The target is a YubB ferredoxin-like domain-containing protein from Chitinophaga.

Target sequence: MSELSSLYVSIKTKQENLERFFQAKPVTPKIDQNWTSWWDSREMYGKSPLTKISYYNYDKEETNRAVFDSFKLDPYPAQGKEGREGWGFTMIVFSENYEEILPMLAWLKSIAPYLDAEDEGVAIIYDFFWSCSSVMAHLVFAGQQASLRPTTETSEIEPKVMAEANKTLQNAMDAIDAESGYAD

Starting minibinder: GEELKRGLEAAKEMVKKLPAVPQKEKEKIAKILDDLIRQVEAVGPENAELRLAEILMEFFKAFWRFSKKNNVSDADKQKVGAAYEKGKNQ

Co-folded model of the target and the binder:
């Protein structure tokens, strides 16, 4: 069983590259060796072979902008439009299990061809809310490719990257707390 | 919905055992968890997935505030998280 996890995405690239991505249609993911090697490295109850991935492809009206905007319909407090220091977003409450994170990972991987060769980024799905120790997915953007790493623990990720992820998610939680006006 | 209910019940029981938190603060969060459990029990089949997600978010918001107010350690947060996940998966 997967732990409940949070999503952190941070990609450093030019706005023109992001605009091209957002205007394009979602692509059907192709399962390659990076996918299958990563899937084999995950420990989960009742795991089936990875043979297909659902994708964000809703007829001819769908763009990657529309896919990203659909994350706003989520009742979760994390908003998917943060772009203060490059492009990125968070979801405080994201995943219930490994099969449910696959469409997001596929969509994120599809960003890579739009990046410049020197652009870098990361997406991390981890147990932010609880112990900040267990990684469901670690996606690294470099060289116009996005690669799923076999990472299982946050201690395997560069400390500066984890500090930025934790701070961003903490800020998102604090903003929700202030907005709610919770009374003791 | 039975999974979330069991998780919330387990989290409530673990919070009661946290050693550094005043008893009245434990009682406050336990009442909130009891209310969330009642909301889970009331979820009908219409829009159940969305409604359960909303209840889960309210749990996280309440526990976040509780943890900040009472300076709950990362180790104690992990205990509550482990209890929640174990309860969900029984």
């Amino acid at each position: 069983m997967s732990e409940l996890s949070s999503l952190y995405v941070s990609i450093k690239t030019k706005q023109e590259n992001l605009e091209r991505f957002f205007q394009a249609k979602p692509v059907t993911p192709k399962i390659d060796q990076n996918w299958t090697s990563w899937w084999d490295s995950r420990e989960m109850y009742g795991k089936s072979p990875l043979t297909k991935i659902s994708y964000y492809n809703y007829d001819k009206e769908e763009t990657n902008r529309a896919v990203f905007d659909s994350f706003k319909l989520d009742p979760y407090p994390a908003q998917g439009k943060e772009g203060r220091e490059g492009w990125g977003f968070t979801m405080i409450v994201f995943s219930e299990n490994y099969e449910e994170i696959l469409p997001m990972l596929a969509w994120l991987k599809s960003i890579a061809p739009y990046l410049d060769a020197e652009d870098e980024g990361v997406a991390i799905i981890y147990d932010f809310f609880w112990s900040c120790s267990s990684v469901m997915a670690h996606l690294v953007f470099a060289g116009q490719q996005a690669s799923l790493r076999p990472t299982t623990e946050t201690s395997e990720i560069e400390p500066k990257v984890m500090a930025e992820a934790n701070k961003t998610l903490q800020n998102a939680m604090d903003a929700i707390d202030a907005e709610s006006g919770y009374a003791d | 919905g039975e999974e979330l209910k069991r998780g919330l019940e387990a989290a409530k029981e673990m919070v009661k055992k946290l050693p550094a938190v005043p008893q009245k603060e434990k009682e406050k969060i336990a009442k909130i968890l009891d209310d969330l459990i009642r909301q889970v029990e009331a979820v009908g089949p219409e829009n159940a997935e969305l409604r359960l997600a909303e209840i889960l978010m309210e749990f996280f918001k309440a526990f976040w505030r509780f943890s900040k107010k009472n300076n709950v350690s990362d180790a104690d947060k992990q205990k509550v998280g482990a209890a929640y996940e174990k309860g969900k998966n029984q």

All structures and outcomes described here are computed predictions, and none is an experimental measurement.

The takeaway for the binder replacement I32R is that predicted binding holds steady. I32, on helix 2, rests against target Y182, whereas the arginine finds no lasting partner. A new hydrogen bond from binder K61 to target S180 may offset the loss. The starting design remains the parent sequence, on which variants are built until one outperforms it.

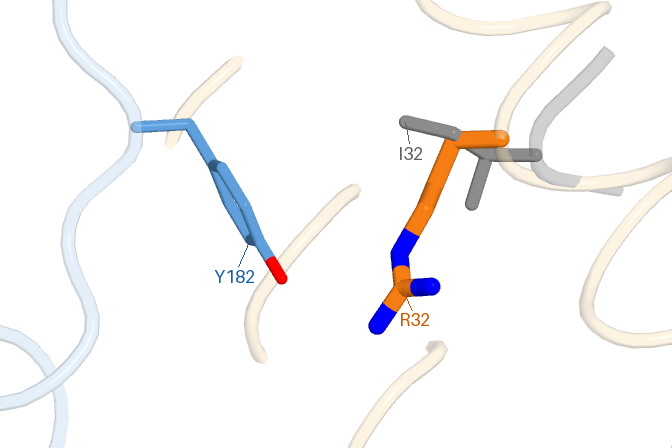
I32R beside target Y182, with the old side chain in gray, the new one in orange and target residues in blue. These views use one predicted model apiece and draw its polar contacts as dashes; the description keeps to bonds found in a majority of the models.

Should the binder carry F63Y, its affinity is expected to stay about the same. Either ring at this helix 3 position lies against target F129 and W130, and the added hydroxyl picks up no interaction. The parent sequence keeps F63.

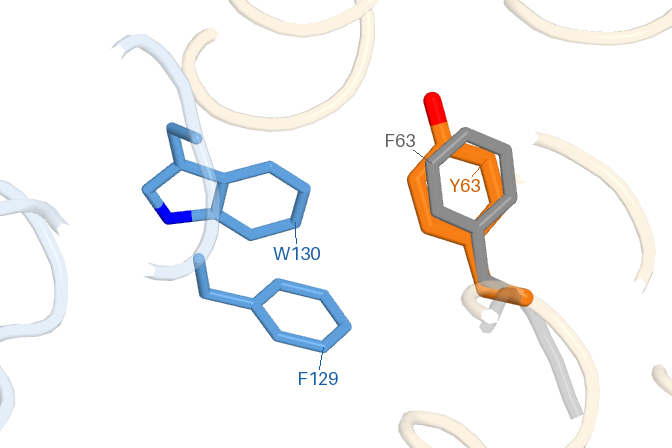
F63Y with target F129 and W130.

The variant combining K28S and W64T is modelled as a weaker binder and is dropped. K28, on helix 2, only grazes target D184, but W64, on helix 3, meets target F128, F129, Q170 and M173 and hydrogen-bonds to D174. Losing that large ring is the likelier cause, although the replacements are not separated and the variant has no reliable bound structure.

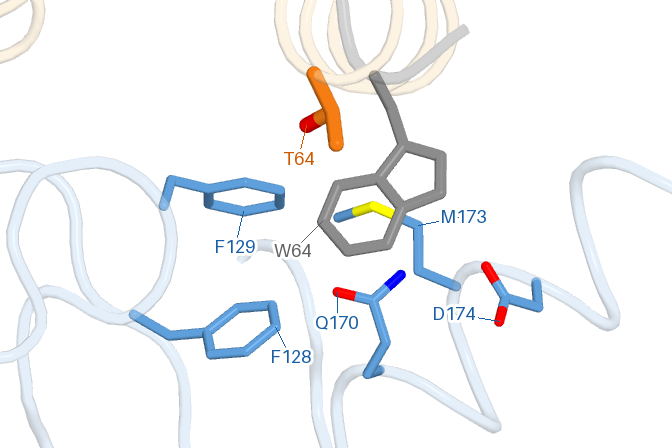
W64T with target F128, F129, Q170, M173 and D174.

For P22S with W64Y, the binding prediction is essentially unchanged. Binder position 22 lies in a loop and holds no lasting contact either way. Y64 gives up target F128 and F129 but still touches M173 and hydrogen-bonds to Q170 and D174, suggesting that another polar aromatic can do much of tryptophan's job. Neither replacement is kept.

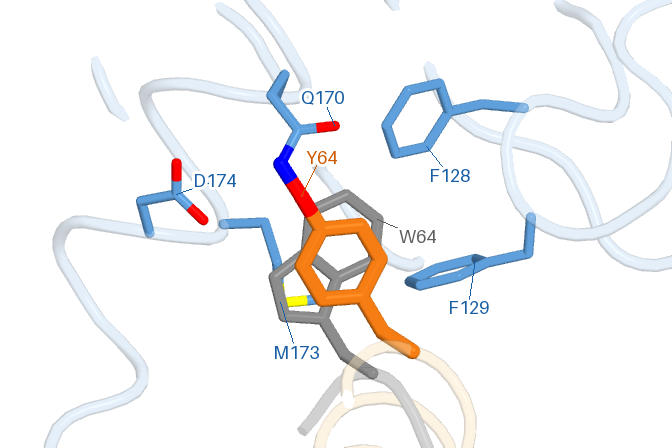
W64Y with target F128, F129, Q170, M173 and D174.

As I read the prediction, A53W with R65L is a gain for binding. Both sit on helix 3. A53 touches target P75 and Y76, while the larger tryptophan covers P75, P77 and V93 and hydrogen-bonds to the P75 backbone. L65 gives up the arginine's salt bridge to target D177, stays against Y182 and adds nonpolar contact with A183. Binder K28 also gains a hydrogen bond to the target Y182 backbone. Either replacement could be responsible, and both enter the parent sequence.

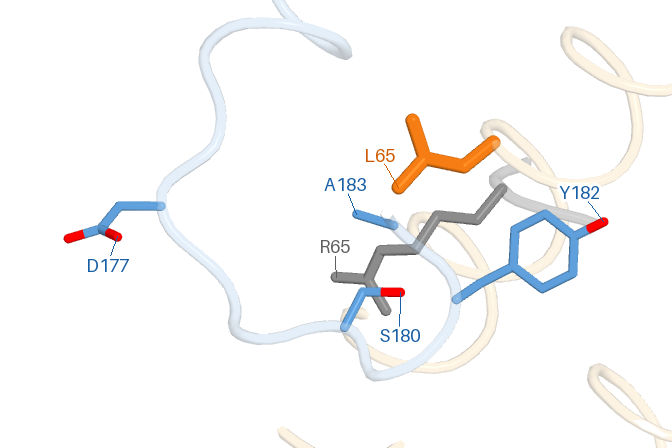
R65L with target D177, S180, Y182 and A183.

If F66I is made, binding is predicted to suffer. F66, on helix 3, lies against target Y182, a pairing of rings that a shorter, branched side chain probably cannot reproduce. The variant cannot be placed on the target with confidence, and F66 stays.

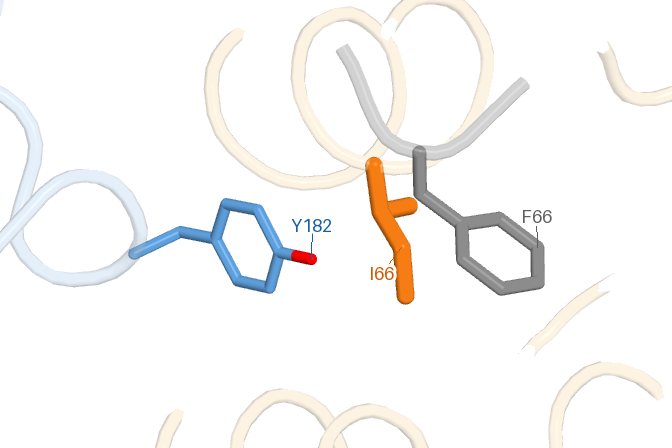
F66I with target Y182.

The upshot of E85D is little change in predicted binding. On helix 4, E85 sits near the like charge of target E96, while the shorter aspartate just brushes target S2 and E3. Binder K77 gains contact with target W130, but an acid remains beside an acid, which may explain the lack of benefit. E85 is retained.

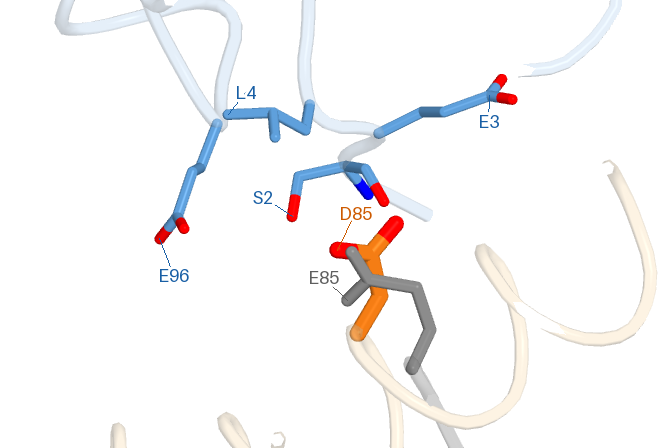
E85D with target S2, E3, L4 and E96.

Should the binder carry G81V, its computed affinity falls sharply. G81, on helix 4, makes only glancing contact with target W130. Having no side chain may be what leaves room for that ring, though the variant yields no dependable complex to confirm a clash. The glycine stays.

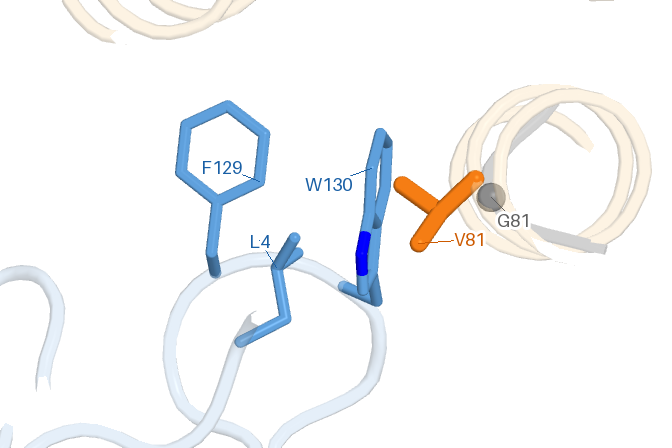
G81V laid onto the parent sequence's pose, with target L4, F129 and W130.

The variant with E49M and G81I behaves in the model as a severely compromised binder and is discarded. E49, on helix 3, has no stable target contact, while isoleucine adds bulk where G81 approaches target W130. No trustworthy bound structure emerges, but the G81V result suggests that position 81 is enough to explain the loss.

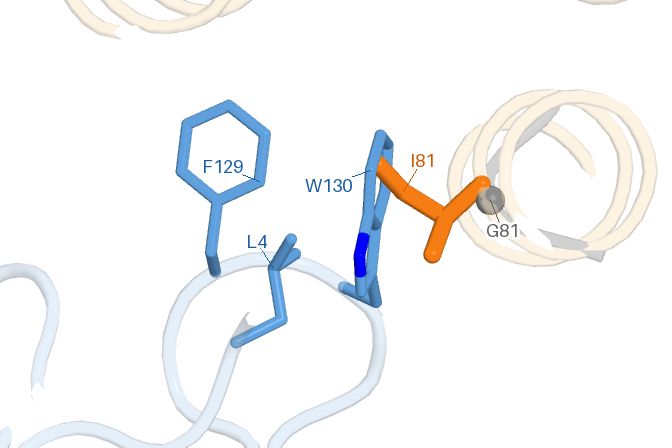
G81I laid onto the parent sequence's pose, with target L4, F129 and W130.

For F66W with K69Y, the call is much weaker predicted binding. In the parent sequence, both helix 3 residues lean on target Y182, and K69 forms a salt bridge with target D184. The larger rings may crowd Y182, and tyrosine lacks the charge for that bridge. The variant's placement is uncertain and the blame cannot be divided, so neither replacement is cleared or kept.

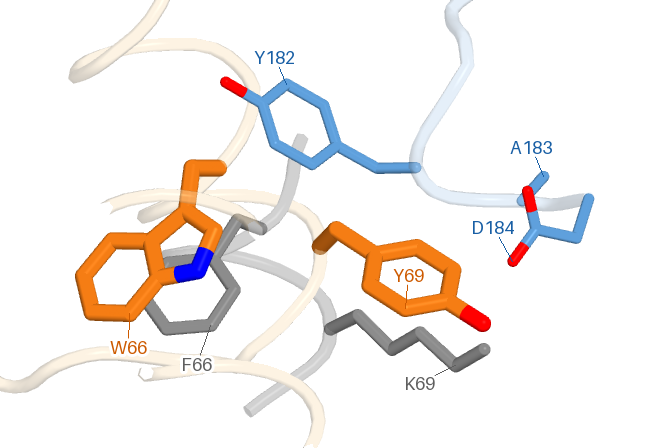
F66W and K69Y with target Y182, A183 and D184.

The way I see it, E49Q is a non-event for modelled binding. Neither glutamate nor glutamine holds on to the target from this helix 3 position, so its charge seems unimportant. New contacts from binder K77 to target W130 and binder E85 to target E3 bring no net advantage, and E49 stays.

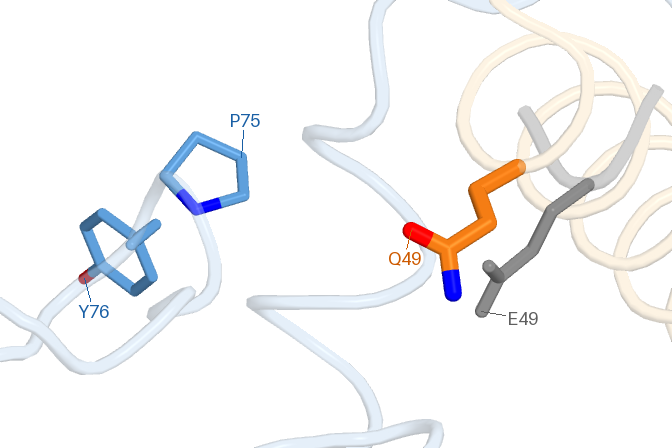
E49Q with target P75 and Y76.

If L56F is made, binding is expected to improve. L56, on helix 3, hardly reaches target E3, whereas phenylalanine settles against target L4 and V93, probably covering hydrophobic surface that leucine misses. Elsewhere, binder D74 gains a hydrogen bond to target S131 and binder K61 meets target S180, while binder M57 leaves target I176. L56F joins the parent sequence.

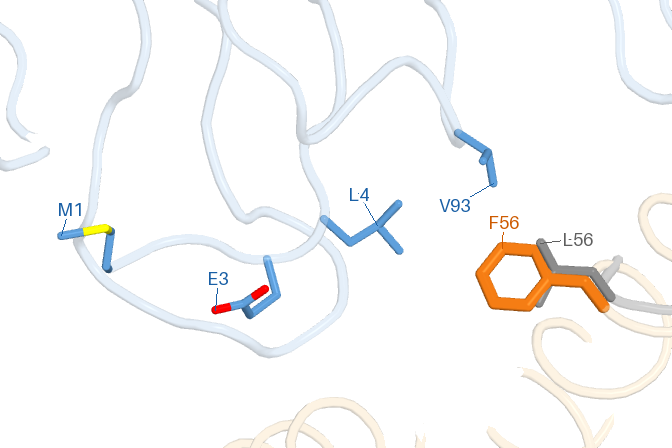
L56F with target M1, E3, L4 and V93.

The takeaway for K61L with F63V, both on helix 3, is that predicted binding deteriorates. K61 hydrogen-bonds to the target backbone at M173, D174 and I176 and also touches A178 and S180. Leucine cannot form those bonds and retains only contact with I176. V63, like F63, still meets target F129 and W130. This points toward the lysine as the greater loss, though the smaller valine may contribute. Neither replacement is adopted.

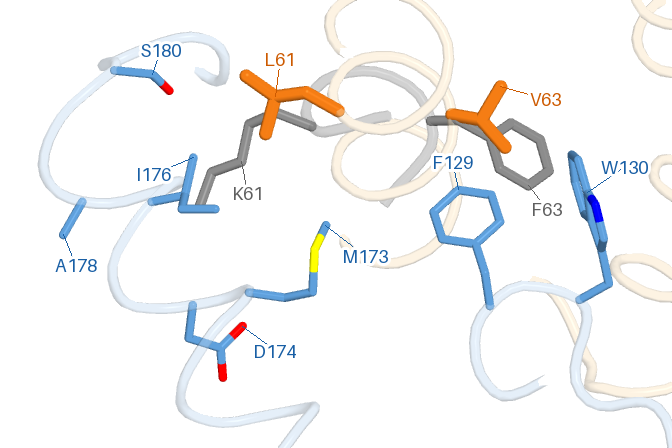
K61L and F63V with target F129, W130, M173, D174, I176, A178 and S180.

Should the binder carry F60M and E85V, its affinity is predicted to fall. On helix 3, M60 touches target L4, V93 and F129 just as F60 does. On helix 4, V85 stays against target E3 without the like charge. These contacts do not explain the decline, which may instead reflect hydrogen bonds lost from binder K61 to the target I176 backbone and from binder D74 to target S131. The parent sequence stands.

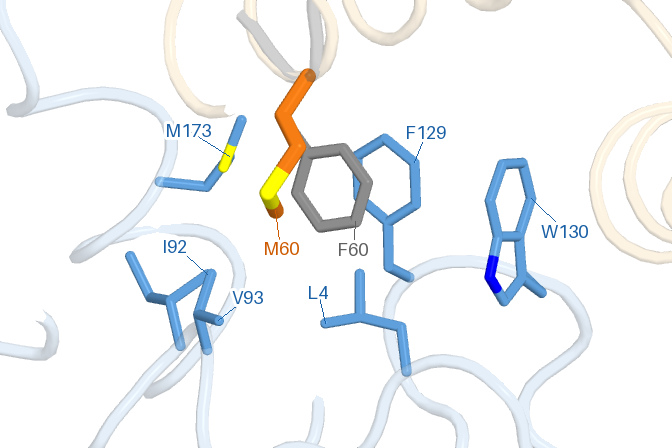
F60M with target L4, I92, V93, F129, W130 and M173.

The variant pairing I32R with F60L is modelled as an improved binder. Where I32 rests on target G181 and Y182, the long, polar arginine lies along S180 and G181 and hydrogen-bonds to the backbone of E179 and S180. L60 keeps target L4 and F129 but lets go of V93. Binder K28 loses its bond to the target Y182 backbone, and binder Y84 leaves target W130. I32R alone is neutral in the starting design, so the gain may come from F60L, from the arginine's changed surroundings or from both. The pair is carried forward.

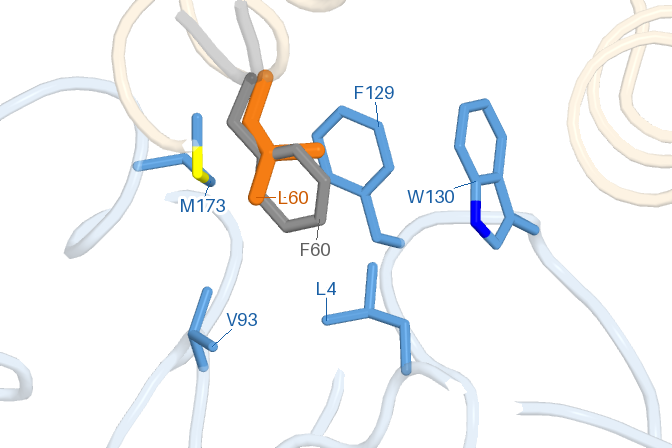
F60L with target L4, V93, F129, W130 and M173.

For the reversion W53A, the call is better predicted binding than the parent sequence. By now W53 touches target P75, Y76 and P77 without its earlier hydrogen bond. Alanine keeps P75 and Y76, while binder F56 gains target Y76 and binder M57 and K61 gain packing against target I176. Removing bulk may let helix 3 seat more closely. This hints that R65L drives the earlier paired gain, although the surrounding sequence has since changed. A53 is restored.

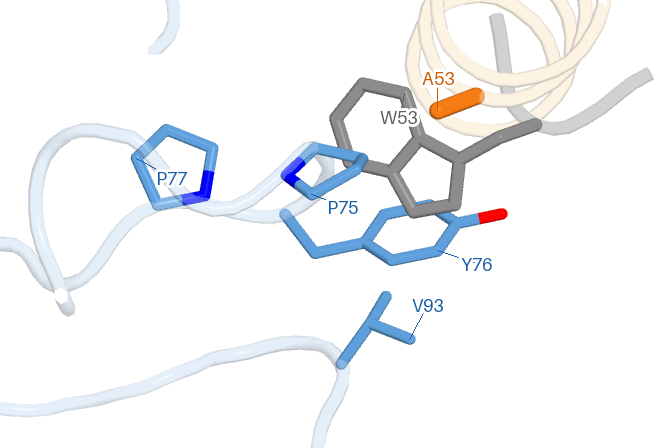
W53A with target P75, Y76, P77 and V93.

To my eye, N70F makes no real difference to computed binding. On helix 3, it trades asparagine's hydrogen bond to target Y182 for ring contact with the same residue, apparently an even exchange. N70 stays.

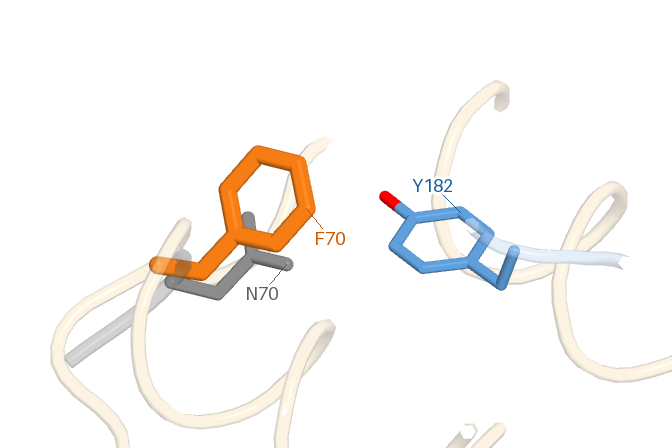
N70F with target Y182.

The best design overall carries I32R, L56F, F60L and R65L. It is predicted to bind far better than the starting design, and its interface is modelled with confidence.

Final sequence: GEELKRGLEAAKEMVKKLPAVPQKEKEKIAKRLDDLIRQVEAVGPENAELRLAEIFMEFLKAFWLFSKKNNVSDADKQKVGAAYEKGKNQ

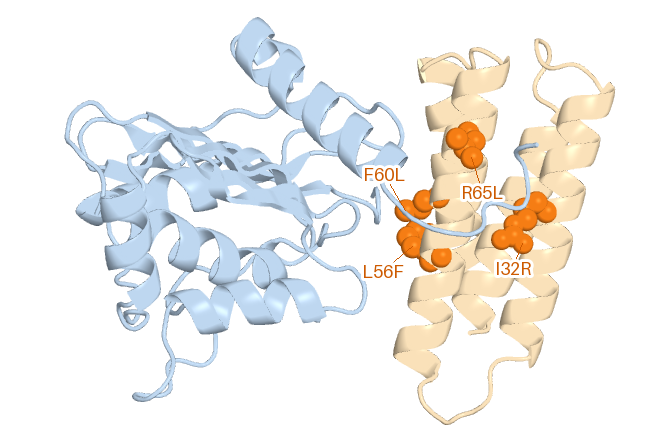
The final complex, with the target in pale blue, the binder in pale orange and the side chains that differ from the start as orange spheres.

The predictions favor a binder whose helix 3 presents a broad hydrophobic face. That means an aromatic at 56 for target Y76 and V93, leucine at 60 (tested only alongside R32) for target L4 and F129, and rings at 59 and 63 around target W130. Position 64 suits a hydrogen-bonding aromatic, tryptophan or tyrosine, near target M173 and D174. Alanine is preferred to tryptophan at 53 in the final setting.

Along the target's C-terminal stretch, they favor long donors for exposed backbone, as binder K61 and R32 provide, with binder F66 against target Y182 and leucine accepted at 65. Binder K68 adds a salt bridge to target D174, and helix 4 supplies hydrogen bonds from D74 and Q78 to target S131.

The clearest things to avoid are a bulky, branched residue in place of binder G81 and isoleucine at 66. W64T, K61L with F63V, F60M with E85V, and F66W with K69Y also accompany weaker predicted binding, though each is seen only in a double replacement. The single replacements tried at 49, 70 and 85 are tolerated but offer no predicted gain.